Nanobody substitutions against a bacterial DUF4258 domain-containing protein

Target, the DUF4258 domain-containing protein: MTRIIYTVHAKERMAVRGITDQMVHEALEVPDERGIGYGSRTLAYRRFAQGRIKVVYVEEKEQIVVITVMWED

Starting nanobody (VHH), numbered straight along the chain like the target: QVQLVESGGGLVQAGGSLRLSCAASGYISSITTMGWYRQAPGKERELVAGILFLLEGIYYADSVKGRFTISRDNAKNTVYLQMNSLKPEDTAVYYCAAARIFPGYKTYWGQGTQVTVSS

Structure prediction before any mutation:
Amino acid sequence: MTRIIYTVHAKERMAVRGITDQMVHEALEVPDERGIGYGSRTLAYRRFAQGRIKVVYVEEKEQIVVITVMWED
Amino acid sequence: QVQLVESGGGLVQAGGSLRLSCAASGYISSITTMGWYRQAPGKERELVAGILFLLEGIYYADSVKGRFTISRDNAKNTVYLQMNSLKPEDTAVYYCAAARIFPGYKTYWGQGTQVTVSS
Repeated sequence: MTRIIYTVHAKERMAVRGITDQMVHEALEVPDERGIGYGSRTLAYRRFAQGRIKVVYVEEKEQIVVITVMWED
Repeated sequence: QVQLVESGGGLVQAGGSLRLSCAASGYISSITTMGWYRQAPGKERELVAGILFLLEGIYYADSVKGRFTISRDNAKNTVYLQMNSLKPEDTAVYYCAAARIFPGYKTYWGQGTQVTVSS
């Protein structure tokens, strides 16, 4: 059972930007770098051949909610 | 608390094979990833292979695809790295790693095992 939930916004950004579920999971599970965002948000980064992605997420009581994803550099 | 115990490193000639083992113990129910990193002298630690439990996926670095195979024995909470067709460039300290992403991200590391590939 997957404990990672994507918002509609995050899925739309993934589709438009060519970011796959595998890439997001790699950033979440084996990040190159992590950071703290505004509010309750957490940042996870991972470099791929196409560039570095940034995953913005929050932790809820029983799940991780991915708010958005983007290419960054 | 999670403990990782590695074994299987050593010296081998180019073209040879080694099999690394990593046994996990402790509070492992929250672990979502297990895998292997390596670090050569003067280089940054790099992810070599990983099992991503949440997606049920497997990752390999491009430099080892087709030569290395990661596998898991769930009954023993052990992951293996079968390293075939070894090259001098594979020489490094290999670290077993485990991670949880909820609640709060945390990584656990083994002590490292030296792999040396001579030509």

All structures and outcomes here were computed, not measured, so every statement about binding is a prediction.

1. The first variant was Tyr59His/Ala99Leu. The binder's Tyr59, in CDR2, lay against the target's Glu26, and Ala99, in CDR3, only grazed the target's Glu29. The pair came out behind the starting design in the prediction and was dropped. No reliable binding arrangement emerged, so there were no new contacts to inspect. Histidine may have covered Glu26 less well, or leucine may have fitted poorly near Glu29, but the effects could not be separated.

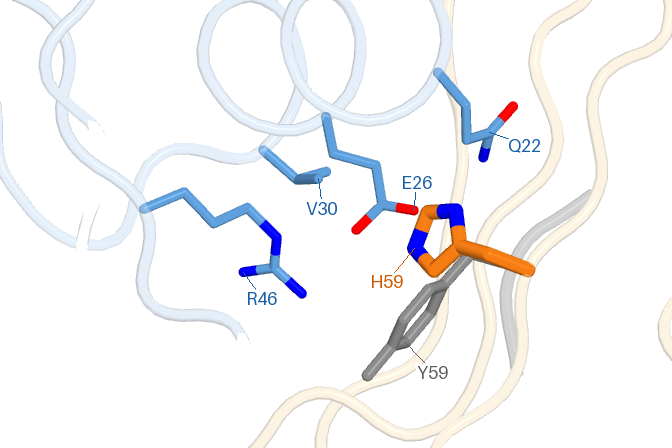
Tyr59His, laid onto the earlier design's pose near the target's Gln22, Glu26, Val30 and Arg46, with the old side chain in gray, the new one in orange and target residues in blue. Dashes in these pictures mark polar contacts in a single prediction; the text goes by what most predictions agree on, which may be fewer bonds.

2. Ile58Pro changed a CDR2 residue that made only glancing contact with the target's Gln22. The prediction put this variant behind, and the starting design remained the incumbent. The model could not place it on the target with confidence. Proline restricts the backbone and has no amide hydrogen to donate, so it may have disturbed the stretch that positions the neighboring CDR2 side chains.

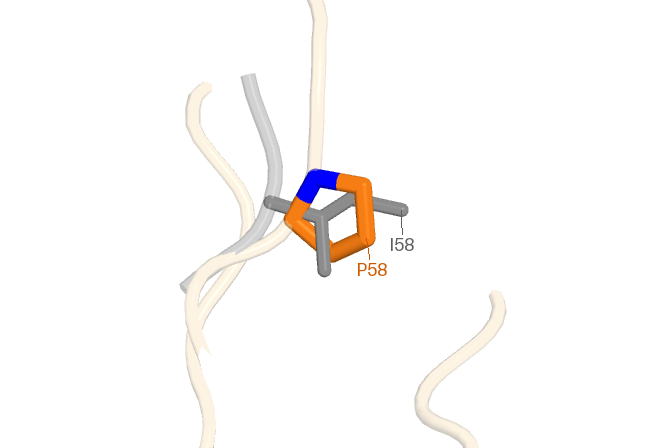
Ile58Pro, laid onto the earlier design's pose, with no target residue near enough to be drawn.

3. Next came Pro103Asn/Tyr105Glu, both in CDR3. Pro103 just brushed the target's Glu59, whereas Tyr105 rested against the target's Glu29, Pro31 and Arg34 and hydrogen-bonded to the Glu29 backbone. This variant finished behind the incumbent in the prediction, with no trustworthy pose. Losing proline could have loosened the loop, while glutamate replaced a broad ring with a negative charge near an acidic target residue. Either could have been responsible.

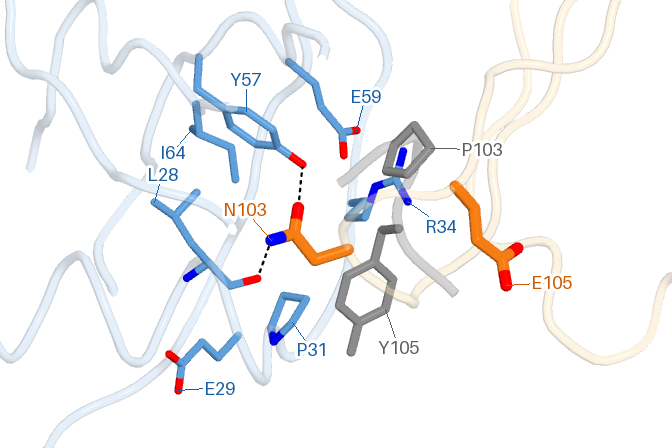
Tyr105Glu and Pro103Asn, with target residues including Glu29, Pro31, Arg34 and Glu59.

4. Thr33Val altered a CDR1 residue that hydrogen-bonded to the target's Glu29. In the prediction it fell behind the incumbent, and its placement on the target was uncertain. Valine is nearly the same size and shape as threonine but has a methyl group in place of the hydroxyl. That made the comparison informative: the hydroxyl's bond to Glu29 was probably what mattered.

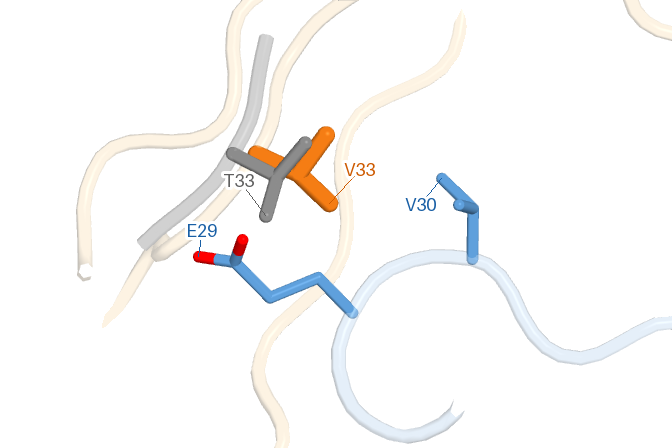
Thr33Val beside the target's Glu29 and Val30.

5. Ala99Lys put a long, positively charged side chain where alanine had scarcely reached the target's Glu29. It came out ahead in the prediction and became the incumbent. Lys99 lay against the target's Val30. Elsewhere, the binder's Thr32 and Leu54 picked up contact with the target's Thr2, Leu54 also met His25, and Tyr105 lost its bond to the Glu29 backbone. An attraction to the nearby glutamates would be an easy explanation, but no salt bridge appeared. More likely, lysine's hydrocarbon stem filled space that alanine had left open.

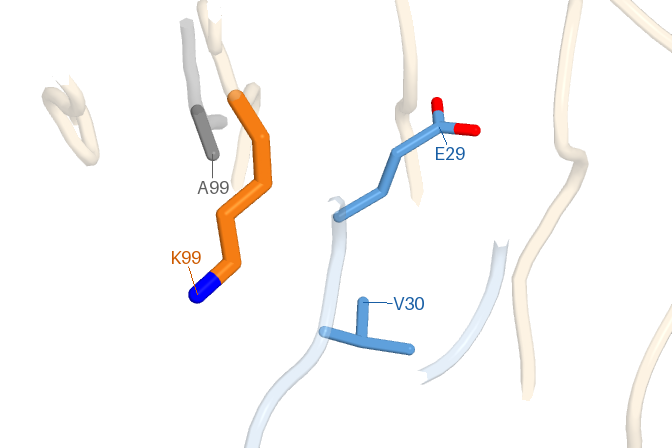
Ala99Lys beside the target's Glu29 and Val30.

6. Phe102Leu changed the CDR3 ring that sat against the target's Glu59, Glu62, Gln63 and Ile64. The variant trailed the Lys99 incumbent in the prediction and was not kept. Leucine touched all the same residues and also the target's Thr2. Around it, Leu54 gained the target's Glu29 and Ile101 gained Leu28, but Leu54 left His25, and Thr32 lost both its Thr2 contact and a hydrogen bond to Glu29. Phenylalanine's flat face may have seated the loop better, in a way that the identity of its neighbors did not reveal.

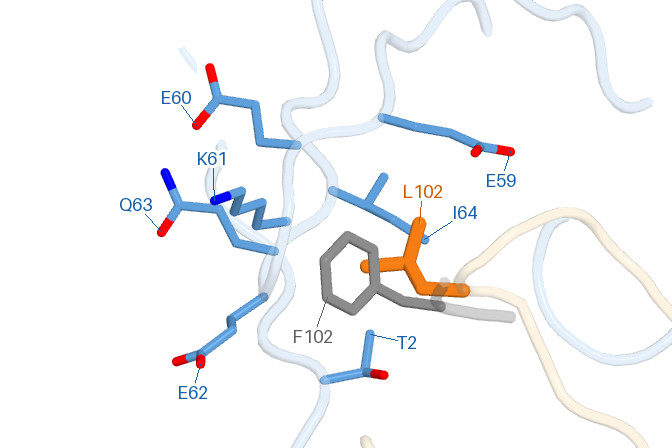
Phe102Leu with the target's Thr2 and the stretch from Glu59 to Ile64.

7. Ile58Thr came next, at a CDR2 position whose backbone, in the incumbent, hydrogen-bonded to the target's Gln22. The prediction placed it ahead, and Thr58 was carried forward with Lys99. The backbone bond persisted, Tyr105 regained its bond to the target's Glu29 backbone, and the framework residue Leu47 lost touch with the target's Val30. Since the new side chain added no contact of its own, the reason was unclear. Threonine, unlike proline, preserves isoleucine's branching and backbone amide, and its polarity may have suited the edge of the interface.

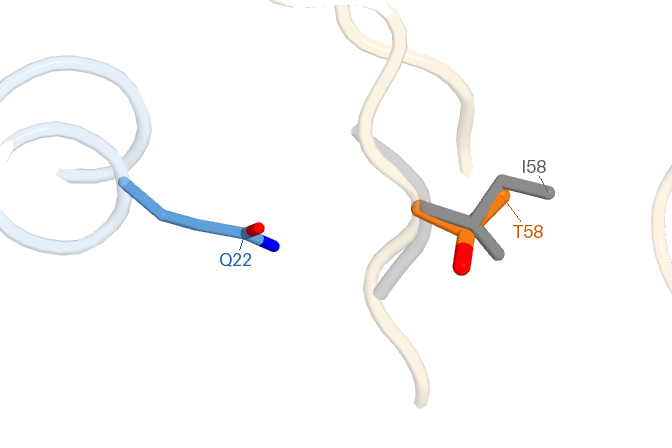
Ile58Thr beside the target's Gln22.

8. Thr33Lys replaced the CDR1 threonine bonded to the target's Glu29 with a residue that could in principle form a salt bridge. It came out far behind the incumbent in the prediction, and no dependable complex was modeled. Lysine was probably too long for a place where a short side chain already reached its partner. Taken with the valine result, this suggested that position 33 needed both compactness and a hydrogen-bonding group.

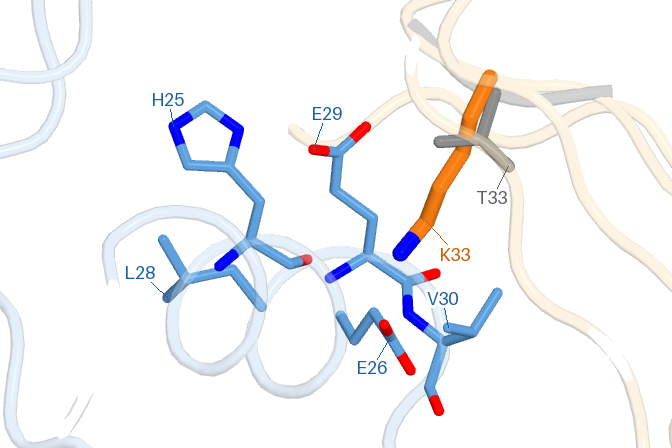
Thr33Lys, laid onto the earlier design's pose near the target's His25, Glu26, Leu28, Glu29 and Val30.

9. Tyr59Leu/Lys99Ile changed CDR2 and CDR3 together. In the incumbent, Tyr59 covered the target's Glu26 and Val30, and Lys99 also touched Val30. This combination moved ahead in the prediction, giving a new incumbent with Thr58, Leu59 and Ile99. Leu59 stayed on Glu26, Ile99 settled against the target's Glu29, and Leu47 recovered its contact with Val30, while Leu52 lost the target's His25. Glutamate has methylene groups beneath its charged tip, and aliphatic side chains plausibly fitted against them. Neither substitution could be credited alone, but a positive charge at 99 was evidently dispensable.

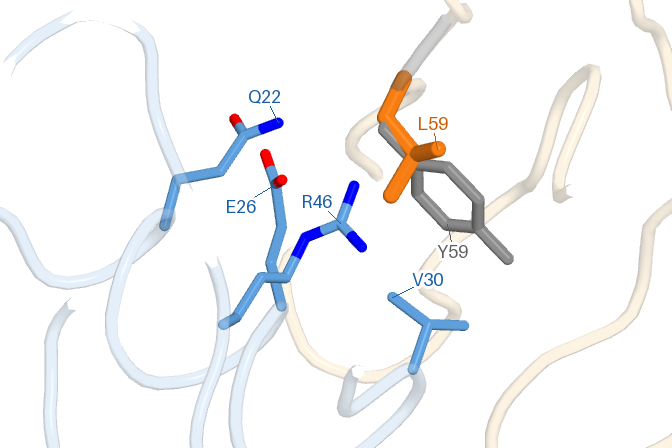
Tyr59Leu with the target's Gln22, Glu26, Val30 and Arg46.

10. Thr32Asp/Phe102Arg introduced a charge into each of CDR1 and CDR3. Thr32 had touched the target's Thr2 and hydrogen-bonded to Glu29, while Phe102 lay on the target's Glu59, Glu62, Gln63 and Ile64. The prediction left this variant far behind, so the incumbent stood. Asp32 bonded to Thr2 and no longer to Glu29. Arg102 reached Thr2 and bonded to the target's Lys61 backbone, but gave up Ile64. CDR2 also shifted, with the backbones of Phe53 and Leu55 bonding to Glu29 and Thr58 releasing the target's Gln22. Repulsion between Asp32 and Glu29, poorer nonpolar packing at 102, or both could have explained the drop.

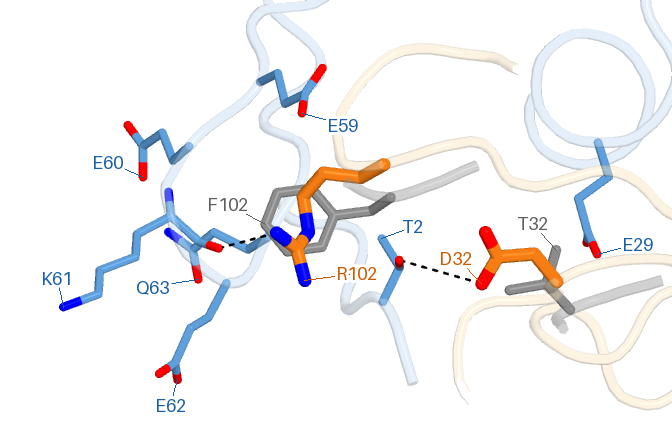
Phe102Arg and Thr32Asp with the target's Thr2, Glu29 and the stretch from Glu59 to Gln63.

11. Tyr105Gln swapped out the CDR3 tyrosine that rested on the target's Pro31 and Arg34 and bonded to the Glu29 backbone. On its own, this substitution put the design far behind the incumbent in the prediction. Gln105 touched Arg34 and hydrogen-bonded to it, but lost Pro31 and Glu29. CDR1 was disturbed too: Thr32 lost the target's Thr2 and Glu29, and Thr33 traded its original Glu29 bond for one to that residue's backbone. Aromatic rings pack well against proline and arginine, and a flexible amide was probably a poor replacement for that surface.

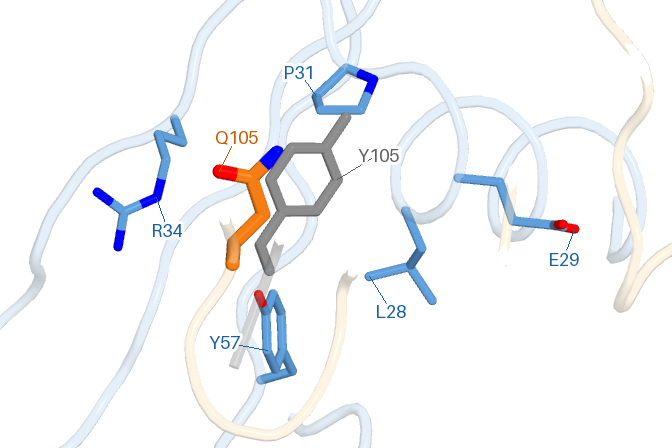
Tyr105Gln with target residues including Glu29, Pro31 and Arg34.

12. Leu59His/Phe102Tyr added polar groups where Leu59 lay on the target's Glu26 and Phe102 lay on the target's Glu59, Glu62, Gln63 and Ile64. Far behind the incumbent was where the prediction put it. The binder's His59 hydrogen-bonded to the target's Glu26 and Arg46, and Tyr102 bonded to the backbone of Glu60 and Glu62, gaining Thr2 but losing Gln63. Meanwhile, Thr32 lost the target's Thr2 and Glu29, and Leu54 lost His25, as had happened with Phe102Leu. The new bonds may not have repaid the cost of shedding water and shifting the fit, although the blame could not be assigned to either substitution.

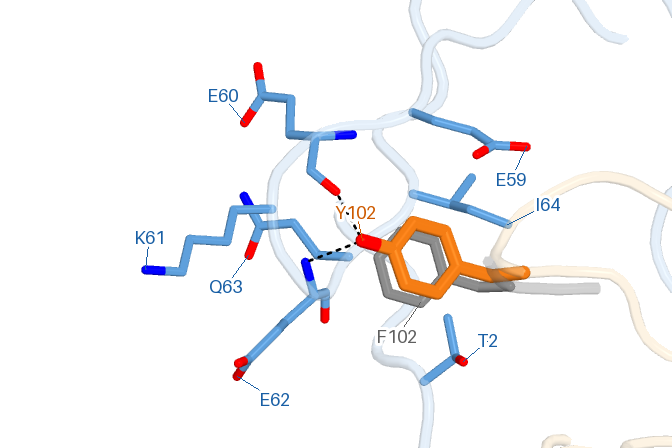
Phe102Tyr with the target's Thr2 and the stretch from Glu59 to Ile64.

13. Ile99Asn put a polar side chain of similar size in place of the CDR3 isoleucine lying against the target's Glu29. The variant ended up behind in the prediction, and Ile99 stayed. Asn99 exchanged that packing for a hydrogen bond to the Glu29 backbone, with no changes noted elsewhere. Hydrocarbon contact therefore seemed more useful here than a polar bond, which also fitted the earlier advantage of lysine over alanine.

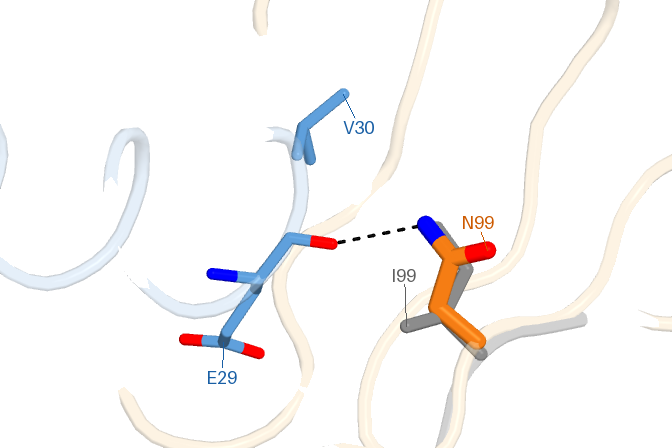
Ile99Asn beside the target's Glu29 and Val30.

14. Tyr105Phe removed just the hydroxyl from the CDR3 residue that bonded to the target's Glu29 backbone and covered Pro31 and Arg34. It came out about level in the prediction, and the incumbent kept its tyrosine. Phe105 lost the hydrogen bond but retained the packing on Pro31 and Arg34. Set beside the large drop with glutamine, this pointed to the ring as the valuable part of the side chain.

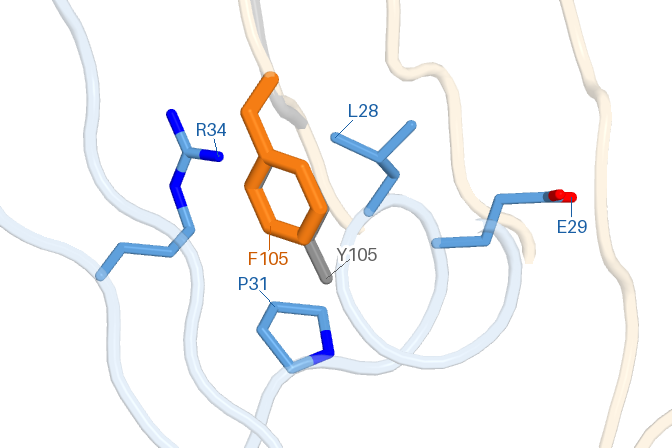
Tyr105Phe with the target's Leu28, Glu29, Pro31 and Arg34.

15. Leu54Tyr/Ile101Gln changed two residues that shared the target's Ile4. Leu54, in CDR2, also touched the target's His25, and Ile101, in CDR3, also touched Thr2, Glu29 and Ile64. The pair landed far behind the incumbent in the prediction, without a convincing docked structure. Glutamine put a polar group into the nonpolar patch formed by Ile4 and Ile64, and tyrosine may have crowded the same area. Both explanations remained possible.

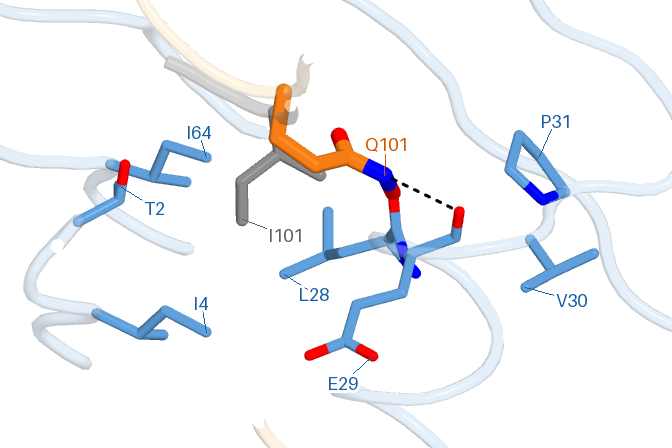
Ile101Gln with target residues including Thr2, Ile4, Glu29 and Ile64.

16. Leu54Arg changed only the CDR2 leucine on the target's Ile4 and His25. The prediction had it roughly even with the incumbent, which was retained. Arg54 kept both contacts, reached the target's Met1 and hydrogen-bonded to the Thr2 backbone. Thr32 moved from Thr2 to Met1 and Phe102 gained Thr2, while Leu55 lost the target's Asp21 and Thr58 lost its bond to Gln22. Arginine's stem probably stood in for leucine, with gains at the target's N-terminus offsetting losses along its helix.

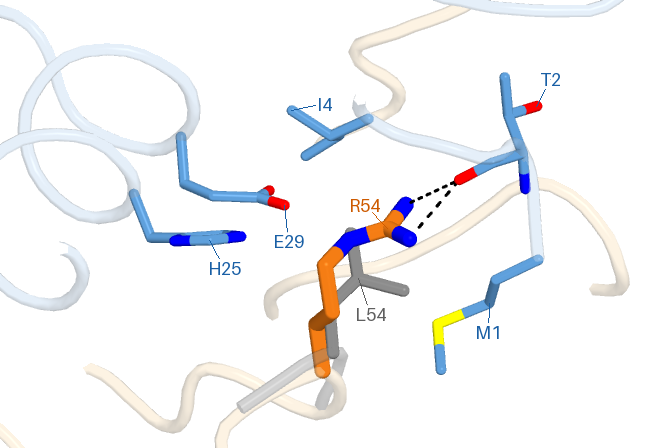
Leu54Arg with the target's Met1, Thr2, Ile4, His25 and Glu29.

The best design overall was variant 9, which differed from the start by Ile58Thr/Tyr59Leu/Ala99Ile. It came out far ahead of the starting nanobody in the prediction, with a confidently modeled interface.

Final sequence: QVQLVESGGGLVQAGGSLRLSCAASGYISSITTMGWYRQAPGKERELVAGILFLLEGTLYADSVKGRFTISRDNAKNTVYLQMNSLKPEDTAVYYCAAIRIFPGYKTYWGQGTQVTVSS

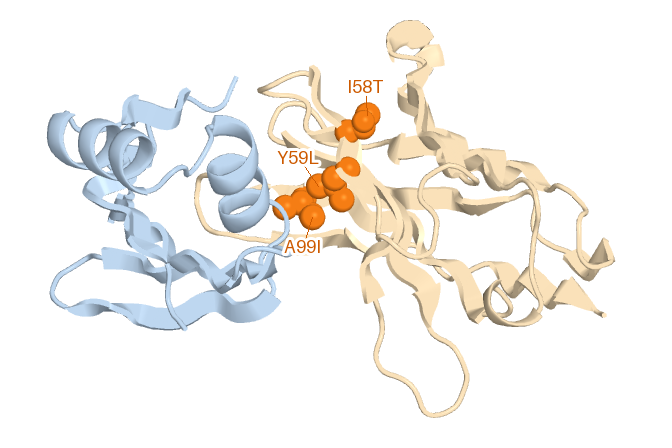
The whole final complex, with the target in pale blue, the binder in pale orange and the side chains that differ from the start as orange spheres.

For this target, the predictions favored close, largely nonpolar packing around a few well-placed hydrogen bonds. The target's Glu29 was the hub. The binder's Thr32 and Thr33 bonded to it, with a small hydroxyl side chain preferred at 33, and Ile99 supplied hydrocarbon contact against it. Along the same target helix, Leu52, Leu55 and Leu59 covered Asp21, Gln22, His25 and Glu26, while position 58 bonded through its backbone and did best as threonine. Leu54 and Ile101 covered the target's Ile4, with arginine tolerated at 54. Phenylalanine was favored at 102, against the target's Glu59 to Ile64 stretch, where the Gly104 backbone also bonded. Position 105 wanted an aromatic ring, tyrosine or phenylalanine, over the target's Pro31 and Arg34.

The predictions argued against proline at 58, valine or lysine at 33, asparagine at 99, leucine at 102 and glutamine at 105. Histidine at 59, arginine or tyrosine at 102 and glutamine at 101 were suspect, but appeared only in paired substitutions. Although the site was rich in glutamate, adding positive charge was no dependable route to better predicted binding, and neither was trading a snug nonpolar contact for a new hydrogen bond.